User: My target is lachrymatory-factor synthase from Oleeae, possibly just one domain of it. Where does my minibinder sit on it?

Target sequence: MAEQKKWEGTVSTILENVNADQIWPFWKDFFSVHKWFPGNTTCEGIHGNNGEAGCIRYCGDLPVPAVDGAASSWTKERLIAIDHNEKSFSYEILDCNIGVKSYVANVKIYPVVAGENGGGCRTEWRFTVDPVEGWSLEDTVRNYEVWLKIMVKNMEAAVPK

Starting binder sequence: NDDREELFEELMELYRRRLRRIEKKLEKASGSDKDVKRLERQRRRALNYLKNLLVIYEYFKKQEKQ

Reply: The site combines a helical stretch of the target, from D139 to A157, with loops carrying P38, P63 to V67 and E133 to W135. Binder helix 1 lies mainly along the helical stretch, and helix 2 against the loops. Nothing here has been tested in a lab, so all structures and effects on binding are computed.

User: Each round builds on the running best, initially the starting binder. Is D3N+R21W worth synthesizing if my goal is tighter binding?

Reply: No, it is predicted to bind worse. Binder D3 forms a salt bridge with target K153, and binder R21 with target D139. N3 only grazes the lysine and W21 finds no lasting partner. Losing these charge pairs is the likely cost, though their shares can't be separated.

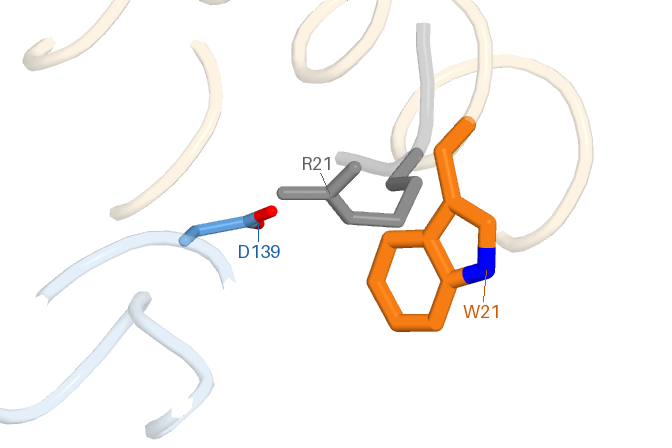
R21W near target D139, with the old side chain gray, the new one orange and target residues blue. Only one of the repeated predictions is pictured each time, with dashes for its possible hydrogen bonds; some don't hold up in repeat predictions, and the text doesn't count them.

User: What is your best estimate of how L11Q+R21K affects binding?

Reply: It weakens it greatly, by this estimate. Binder L11 rests against target V146 and W147, a greasy patch that probably suits polar glutamine poorly. K21 keeps the charge that pairs with target D139, but the variant has no reliable modelled pose in which to check that.

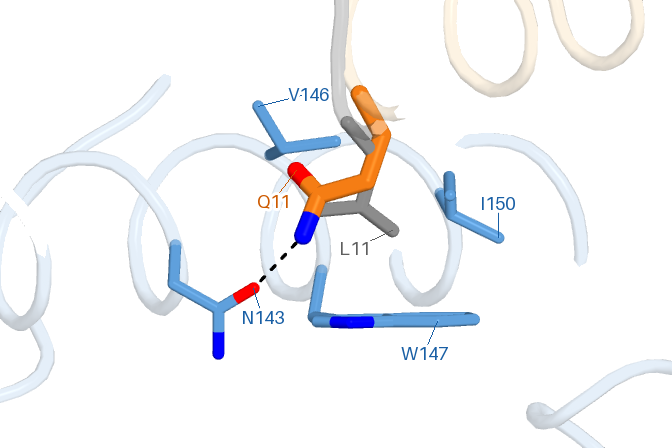
L11Q beside target V146, W147 and I150.

User: Does Q42Y+I56W favour binding or disfavour it?

Reply: The prediction disfavours it. Binder Q42 only brushes target E133 and G134, whereas Y42 lies against V67 and E133. Binder W56 meets the same target prolines as the isoleucine, P38 and P63. Despite some gains elsewhere, binder R45 loses its hold on target P65 and V67, so the added bulk may disturb a useful arrangement.

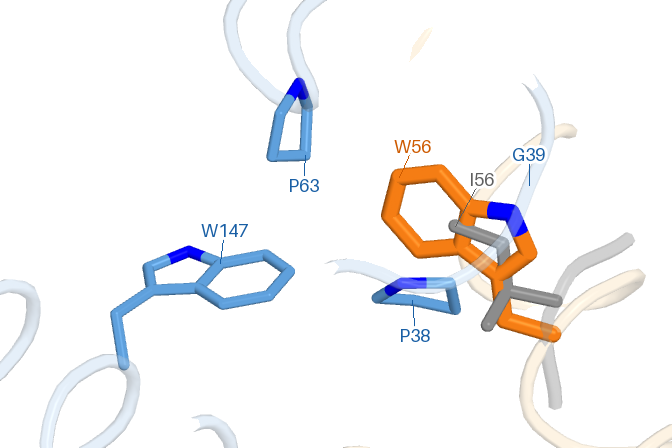
I56W beside target P38 and P63.

User: Would R4I+L14F be worth making for tighter binding?

Reply: No, predicted binding is far worse. Binder R4 hydrogen-bonds to target N154, which an isoleucine side chain cannot do. Binder L14 fits against target W135, D139 and N143, where a rigid ring may be awkward. With no dependable pose, either could be responsible.

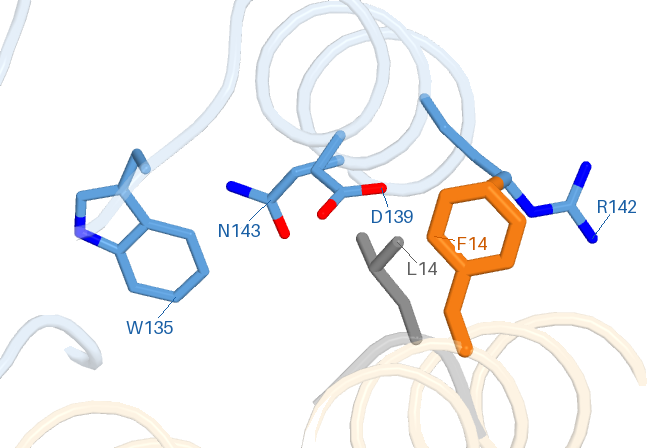
L14F among target W135, D139 and N143.

User: Would you estimate that L7T+F60I strengthens, weakens or preserves binding?

Reply: It weakens it sharply, by this estimate, and the variant can't be placed with confidence. Binder L7 covers target V146, K149 and I150, while binder F60 touches target P38. Both replacements are smaller and threonine is polar, so lost nonpolar coverage is a plausible cause.

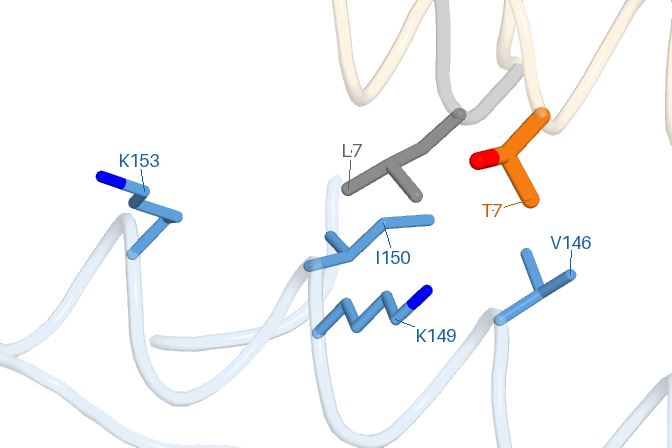
L7T near target V146, K149 and I150.

User: Is L53W+E58Q favourable or unfavourable for binding?

Reply: Strongly favourable, in the prediction, and this becomes the running best. Binder L53 scarcely reaches target W147, but W53 spreads across F37, P38, P63 and W147. A broad indole suits such aromatic and proline surfaces. The hydrogen bond to target W147 passes from binder Y49 to Y15, and binder R41 gains a salt bridge with target E133. Binder position 58 has no stable contact before or after, so W53 is the likelier cause, though it isn't tested alone.

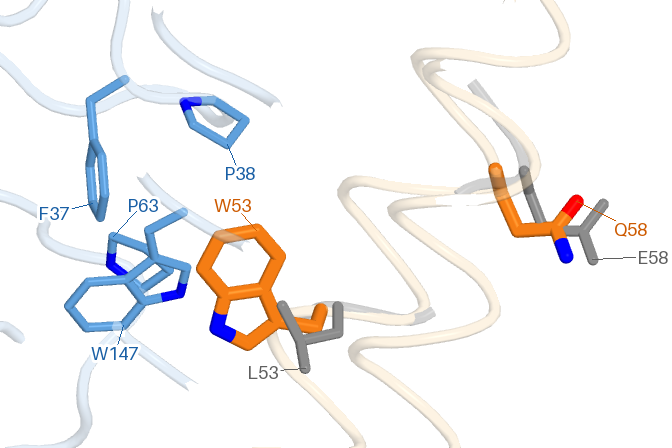
L53W+E58Q, with target F37, P38, P63 and W147.

User: Building on that, is L14M+R17K worth synthesizing?

Reply: Probably not; predicted binding looks unchanged, so the running best stays. Binder L14 now contacts target D139, R142 and N143, and methionine, similarly nonpolar and more flexible, keeps R142 and N143. Neither arginine nor lysine at binder position 17 steadily engages the target.

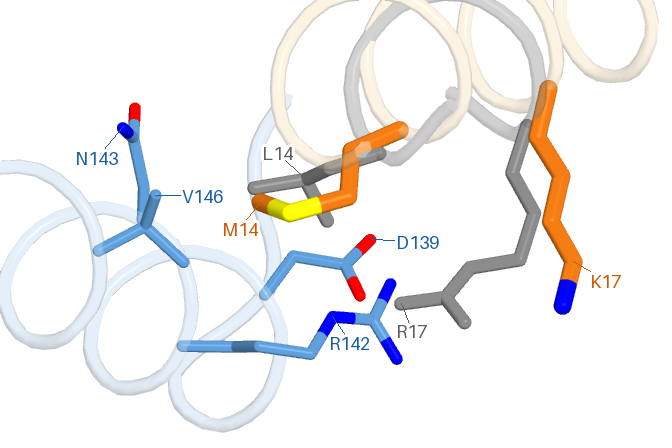
L14M+R17K, with target D139, R142 and N143.

User: What is your estimate for L11Q+N48H?

Reply: Much weaker binding, by this estimate, with no trustworthy pose. Binder N48 sits against target P65, and histidine changes the shape there. L11Q again puts an amide against target V146 and W147. Its recurrence with a different partner suggests that binder position 11 needs a hydrophobic side chain.

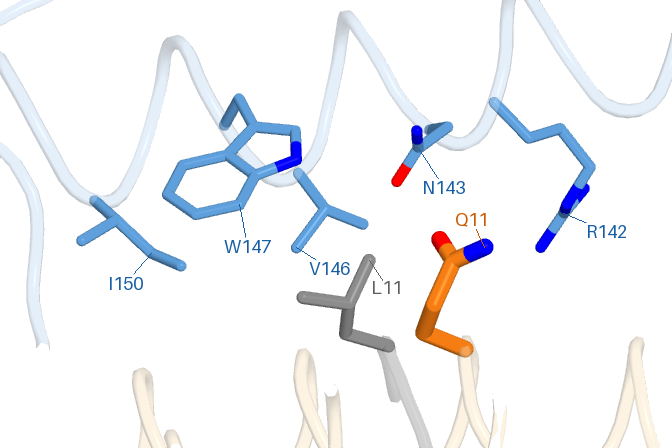
L11Q facing target N143, V146 and W147.

User: Does L7V+Q42H favour binding or disfavour it?

Reply: The prediction disfavours it heavily and gives no firm placement. Valine is nonpolar but may be too short to replace binder L7 across target V146, K149 and I150. Binder Q42 now rests on target G134, so the histidine could also contribute.

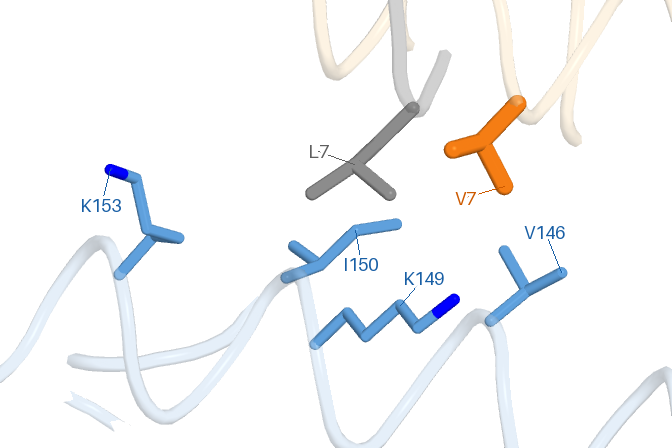
L7V beside target V146, K149 and I150.

User: Should I synthesize L14K+R17E for tighter binding?

Reply: No, it is expected to bind far worse, and its pose is uncertain. Replacing binder L14 puts a positive charge near target D139 but also beside R142, and may bury it. Binder R17 has no steady contact, though reversing its charge could matter too.

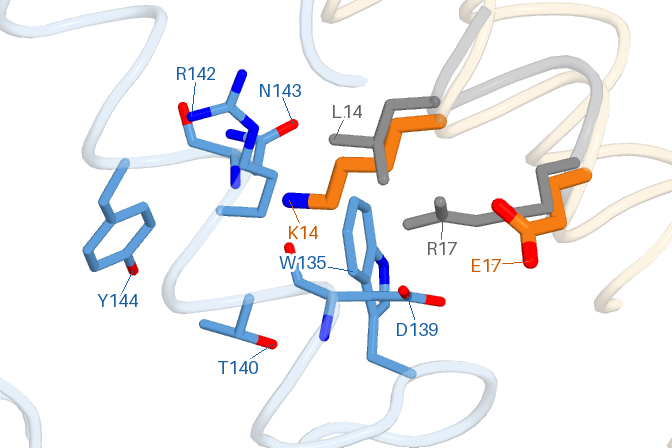
L14K+R17E laid onto the earlier design's pose, near target D139, R142 and N143.

User: By your best estimate, does L11H+N52K strengthen, weaken or preserve binding?

Reply: It weakens it greatly, by this estimate. Binder H11 touches target N143 and V146 but loses the leucine's contact with W147. Binder K52 still leans on target P63, without the asparagine's hydrogen bond to its backbone. Polar contacts appear elsewhere, but apparently don't compensate.

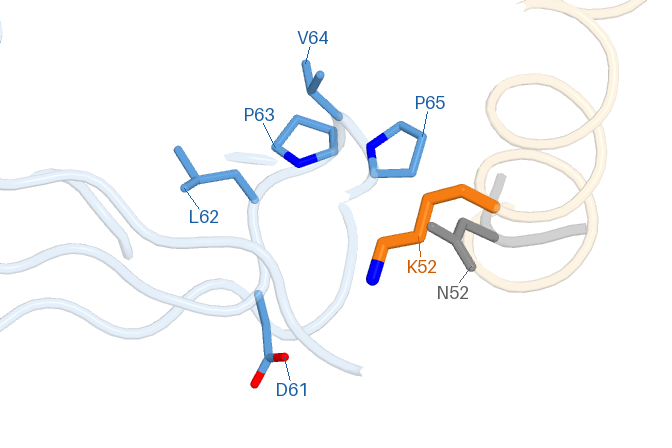
N52K beside target P63, V64 and P65.

User: Does E10K+N48R help or hinder binding?

Reply: It is predicted to hinder it severely, leaving no credible pose. Binder E10 forms a salt bridge with target R142, so lysine would turn attraction into repulsion. Binder R48 also brings a long, charged side chain to target P65, where asparagine sat. Either may be costly.

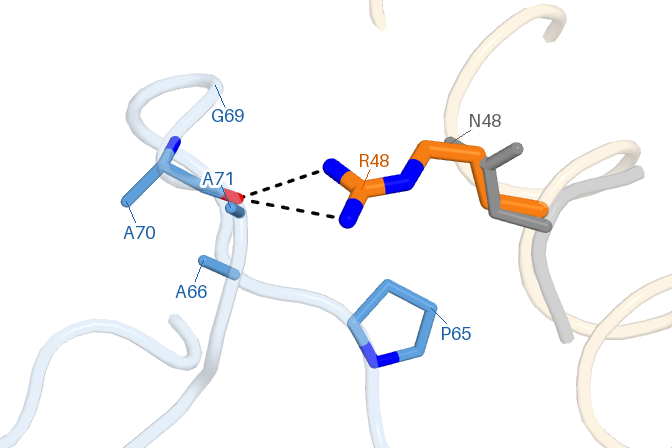
N48R near target P65 and A66.

User: Is E10Q+R45K worth making?

Reply: No, modelled binding is far worse and the placement unreliable. Binder Q10 lacks the charge for the salt bridge with target R142. Binder R45 hydrogen-bonds to the backbone of target P65 and I98 and lies against P65 and V67. Lysine keeps the charge but lacks the broad guanidinium group that can bridge such sites.

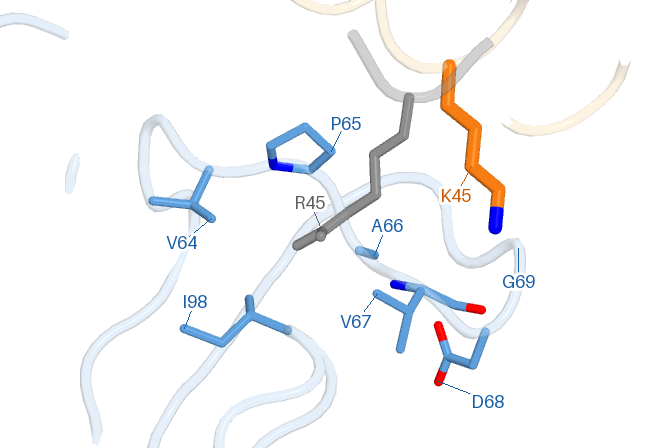
R45K among target P65, V67 and I98.

User: How would you estimate the effect of L7F+R45K?

Reply: It weakens binding a great deal, by this estimate, again without a settled pose. Phenylalanine may be too bulky for binder L7's place against target V146, K149 and I150. R45K once more threatens the backbone bonds to target P65 and I98, but both companion mutations are suspects themselves.

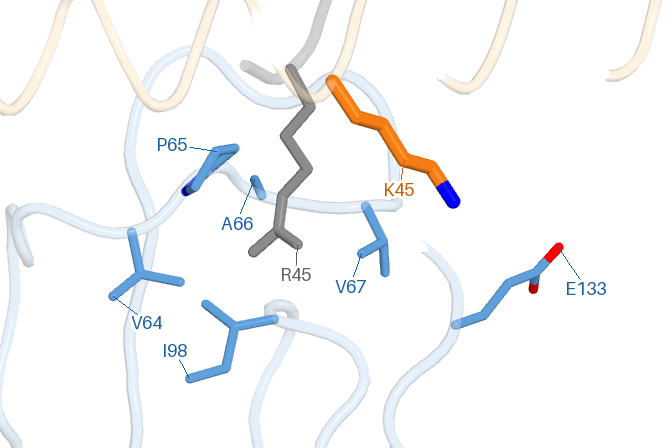
R45K beside target P65, A66 and I98.

User: Does L7S+R38M favour binding or disfavour it?

Reply: The prediction strongly disfavours it and yields no reliable pose. Binder R38 by now only skims target E133, so suspicion falls on the small, polar serine replacing binder L7 over target V146, K149 and I150. With threonine, valine and phenylalanine also in poorly faring variants, leucine's size and shape both seem to matter.

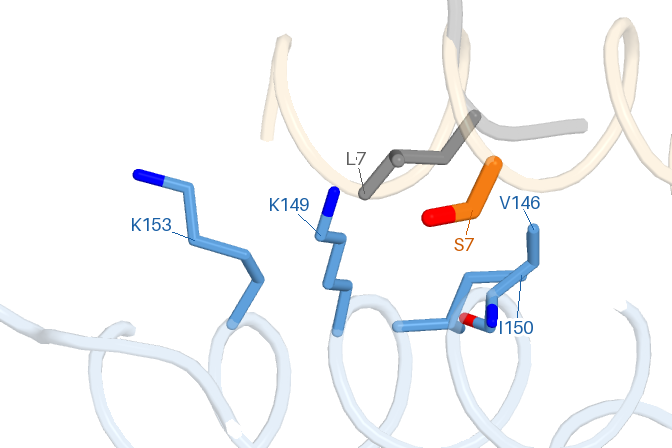
L7S laid onto the earlier design's pose, near target V146, K149 and I150.

User: Would R18M+Y49H be worth synthesizing?

Reply: Probably not; predicted binding is about the same, and the running best stands. Binder M18 keeps the arginine's contact with target W135 but loses its hydrogen bond to the G134 backbone. Binder H49 keeps the tyrosine's contacts with target V64 and P65 but loses W135. Binder Y15's bond to target W147 goes too. The contacts don't explain why these losses cost so little.

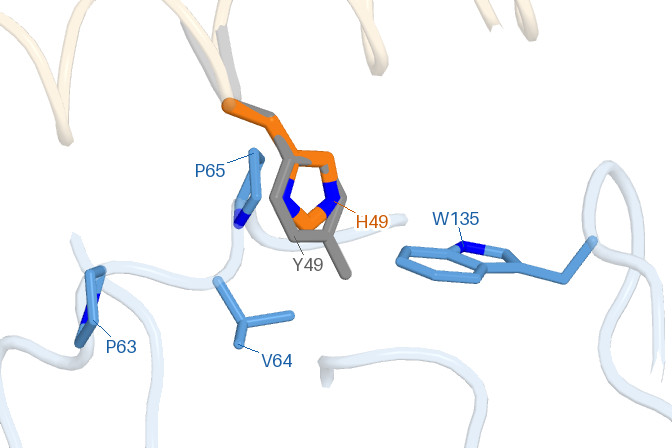
Y49H beside target V64, P65 and W135.

User: What is your best estimate for D3N+Y15W?

Reply: Far weaker binding, by this estimate. Binder N3 again gives up the salt bridge with target K153. Binder Y15 hydrogen-bonds to target N143 and W147, whereas W15, lacking the hydroxyl, just rests on W135. Binder L11 also slips off target W147, hinting that the larger ring disturbs its neighbours.

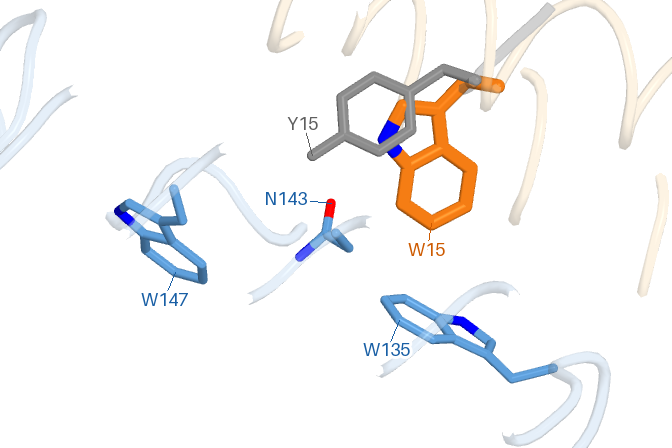
Y15W among target W135, N143 and W147.

User: Is I22H+N48L favourable or unfavourable for binding?

Reply: Favourable, in the prediction, so it becomes the running best. Binder I22 has no lasting contact, but H22 touches target G134 and hydrogen-bonds to its backbone. Binder L48 keeps the asparagine's contact with target P65, and may suit that nonpolar ring better than asparagine, histidine or arginine. Binder Q42 also gains a hydrogen bond to target E133. The credit can't be divided between the mutations.

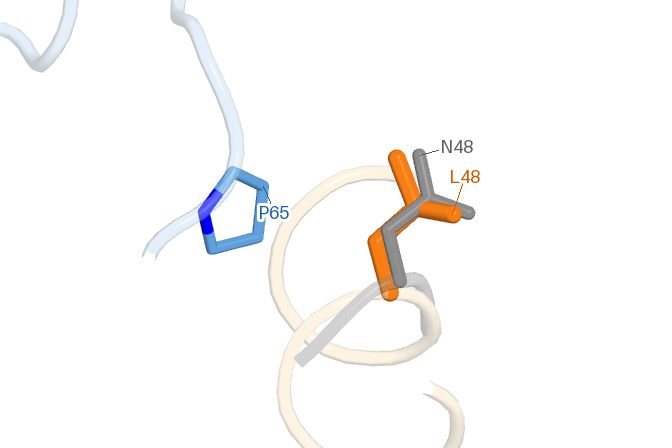
N48L against target P65.

User: Which design is best overall, and what does this target want?

Reply: The best carries I22H+N48L+L53W+E58Q. It is predicted to bind far better than the start, with a confidently modelled interface.

Final binder sequence: NDDREELFEELMELYRRRLRRHEKKLEKASGSDKDVKRLERQRRRALLYLKNWLVIYQYFKKQEKQ

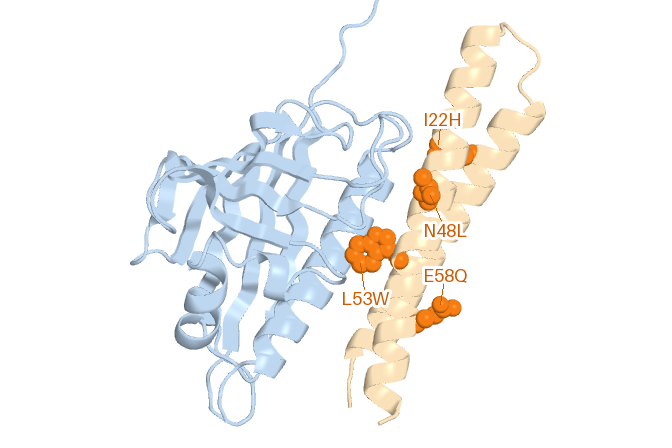
The final complex, with the target pale blue, the binder pale orange and side chains that differ from the start as orange spheres.

Because the mutations come in pairs, each preference is an inference. The predictions favour a closely fitted nonpolar core: binder L7 against target K149 and I150, L11 against V146 and W147, and leucine or methionine at binder position 14. They favour tryptophan at binder position 53, reaching target F37, P38, P63 and W147, and possibly leucine at 48, on target P65.

Around that core, they favour keeping the salt bridges from binder D3, E10 and R21 to target K153, R142 and D139 respectively. Binder Y15 offers a hydroxyl to target N143 and W147, while binder H22, R45 and N52 hydrogen-bond to exposed loop backbone. Binder positions 18 and 49 appear more forgiving.

They argue against polar or charged side chains at binder positions 7, 11 and 14, against shrinking L7, and against removing those charge pairs or swapping R45 for lysine. Larger aromatic rings fare poorly in the variants tried at binder positions 7, 14, 15 and 56, which already fit against the target. Added bulk seems to pay where there is unfilled space, as at binder position 53.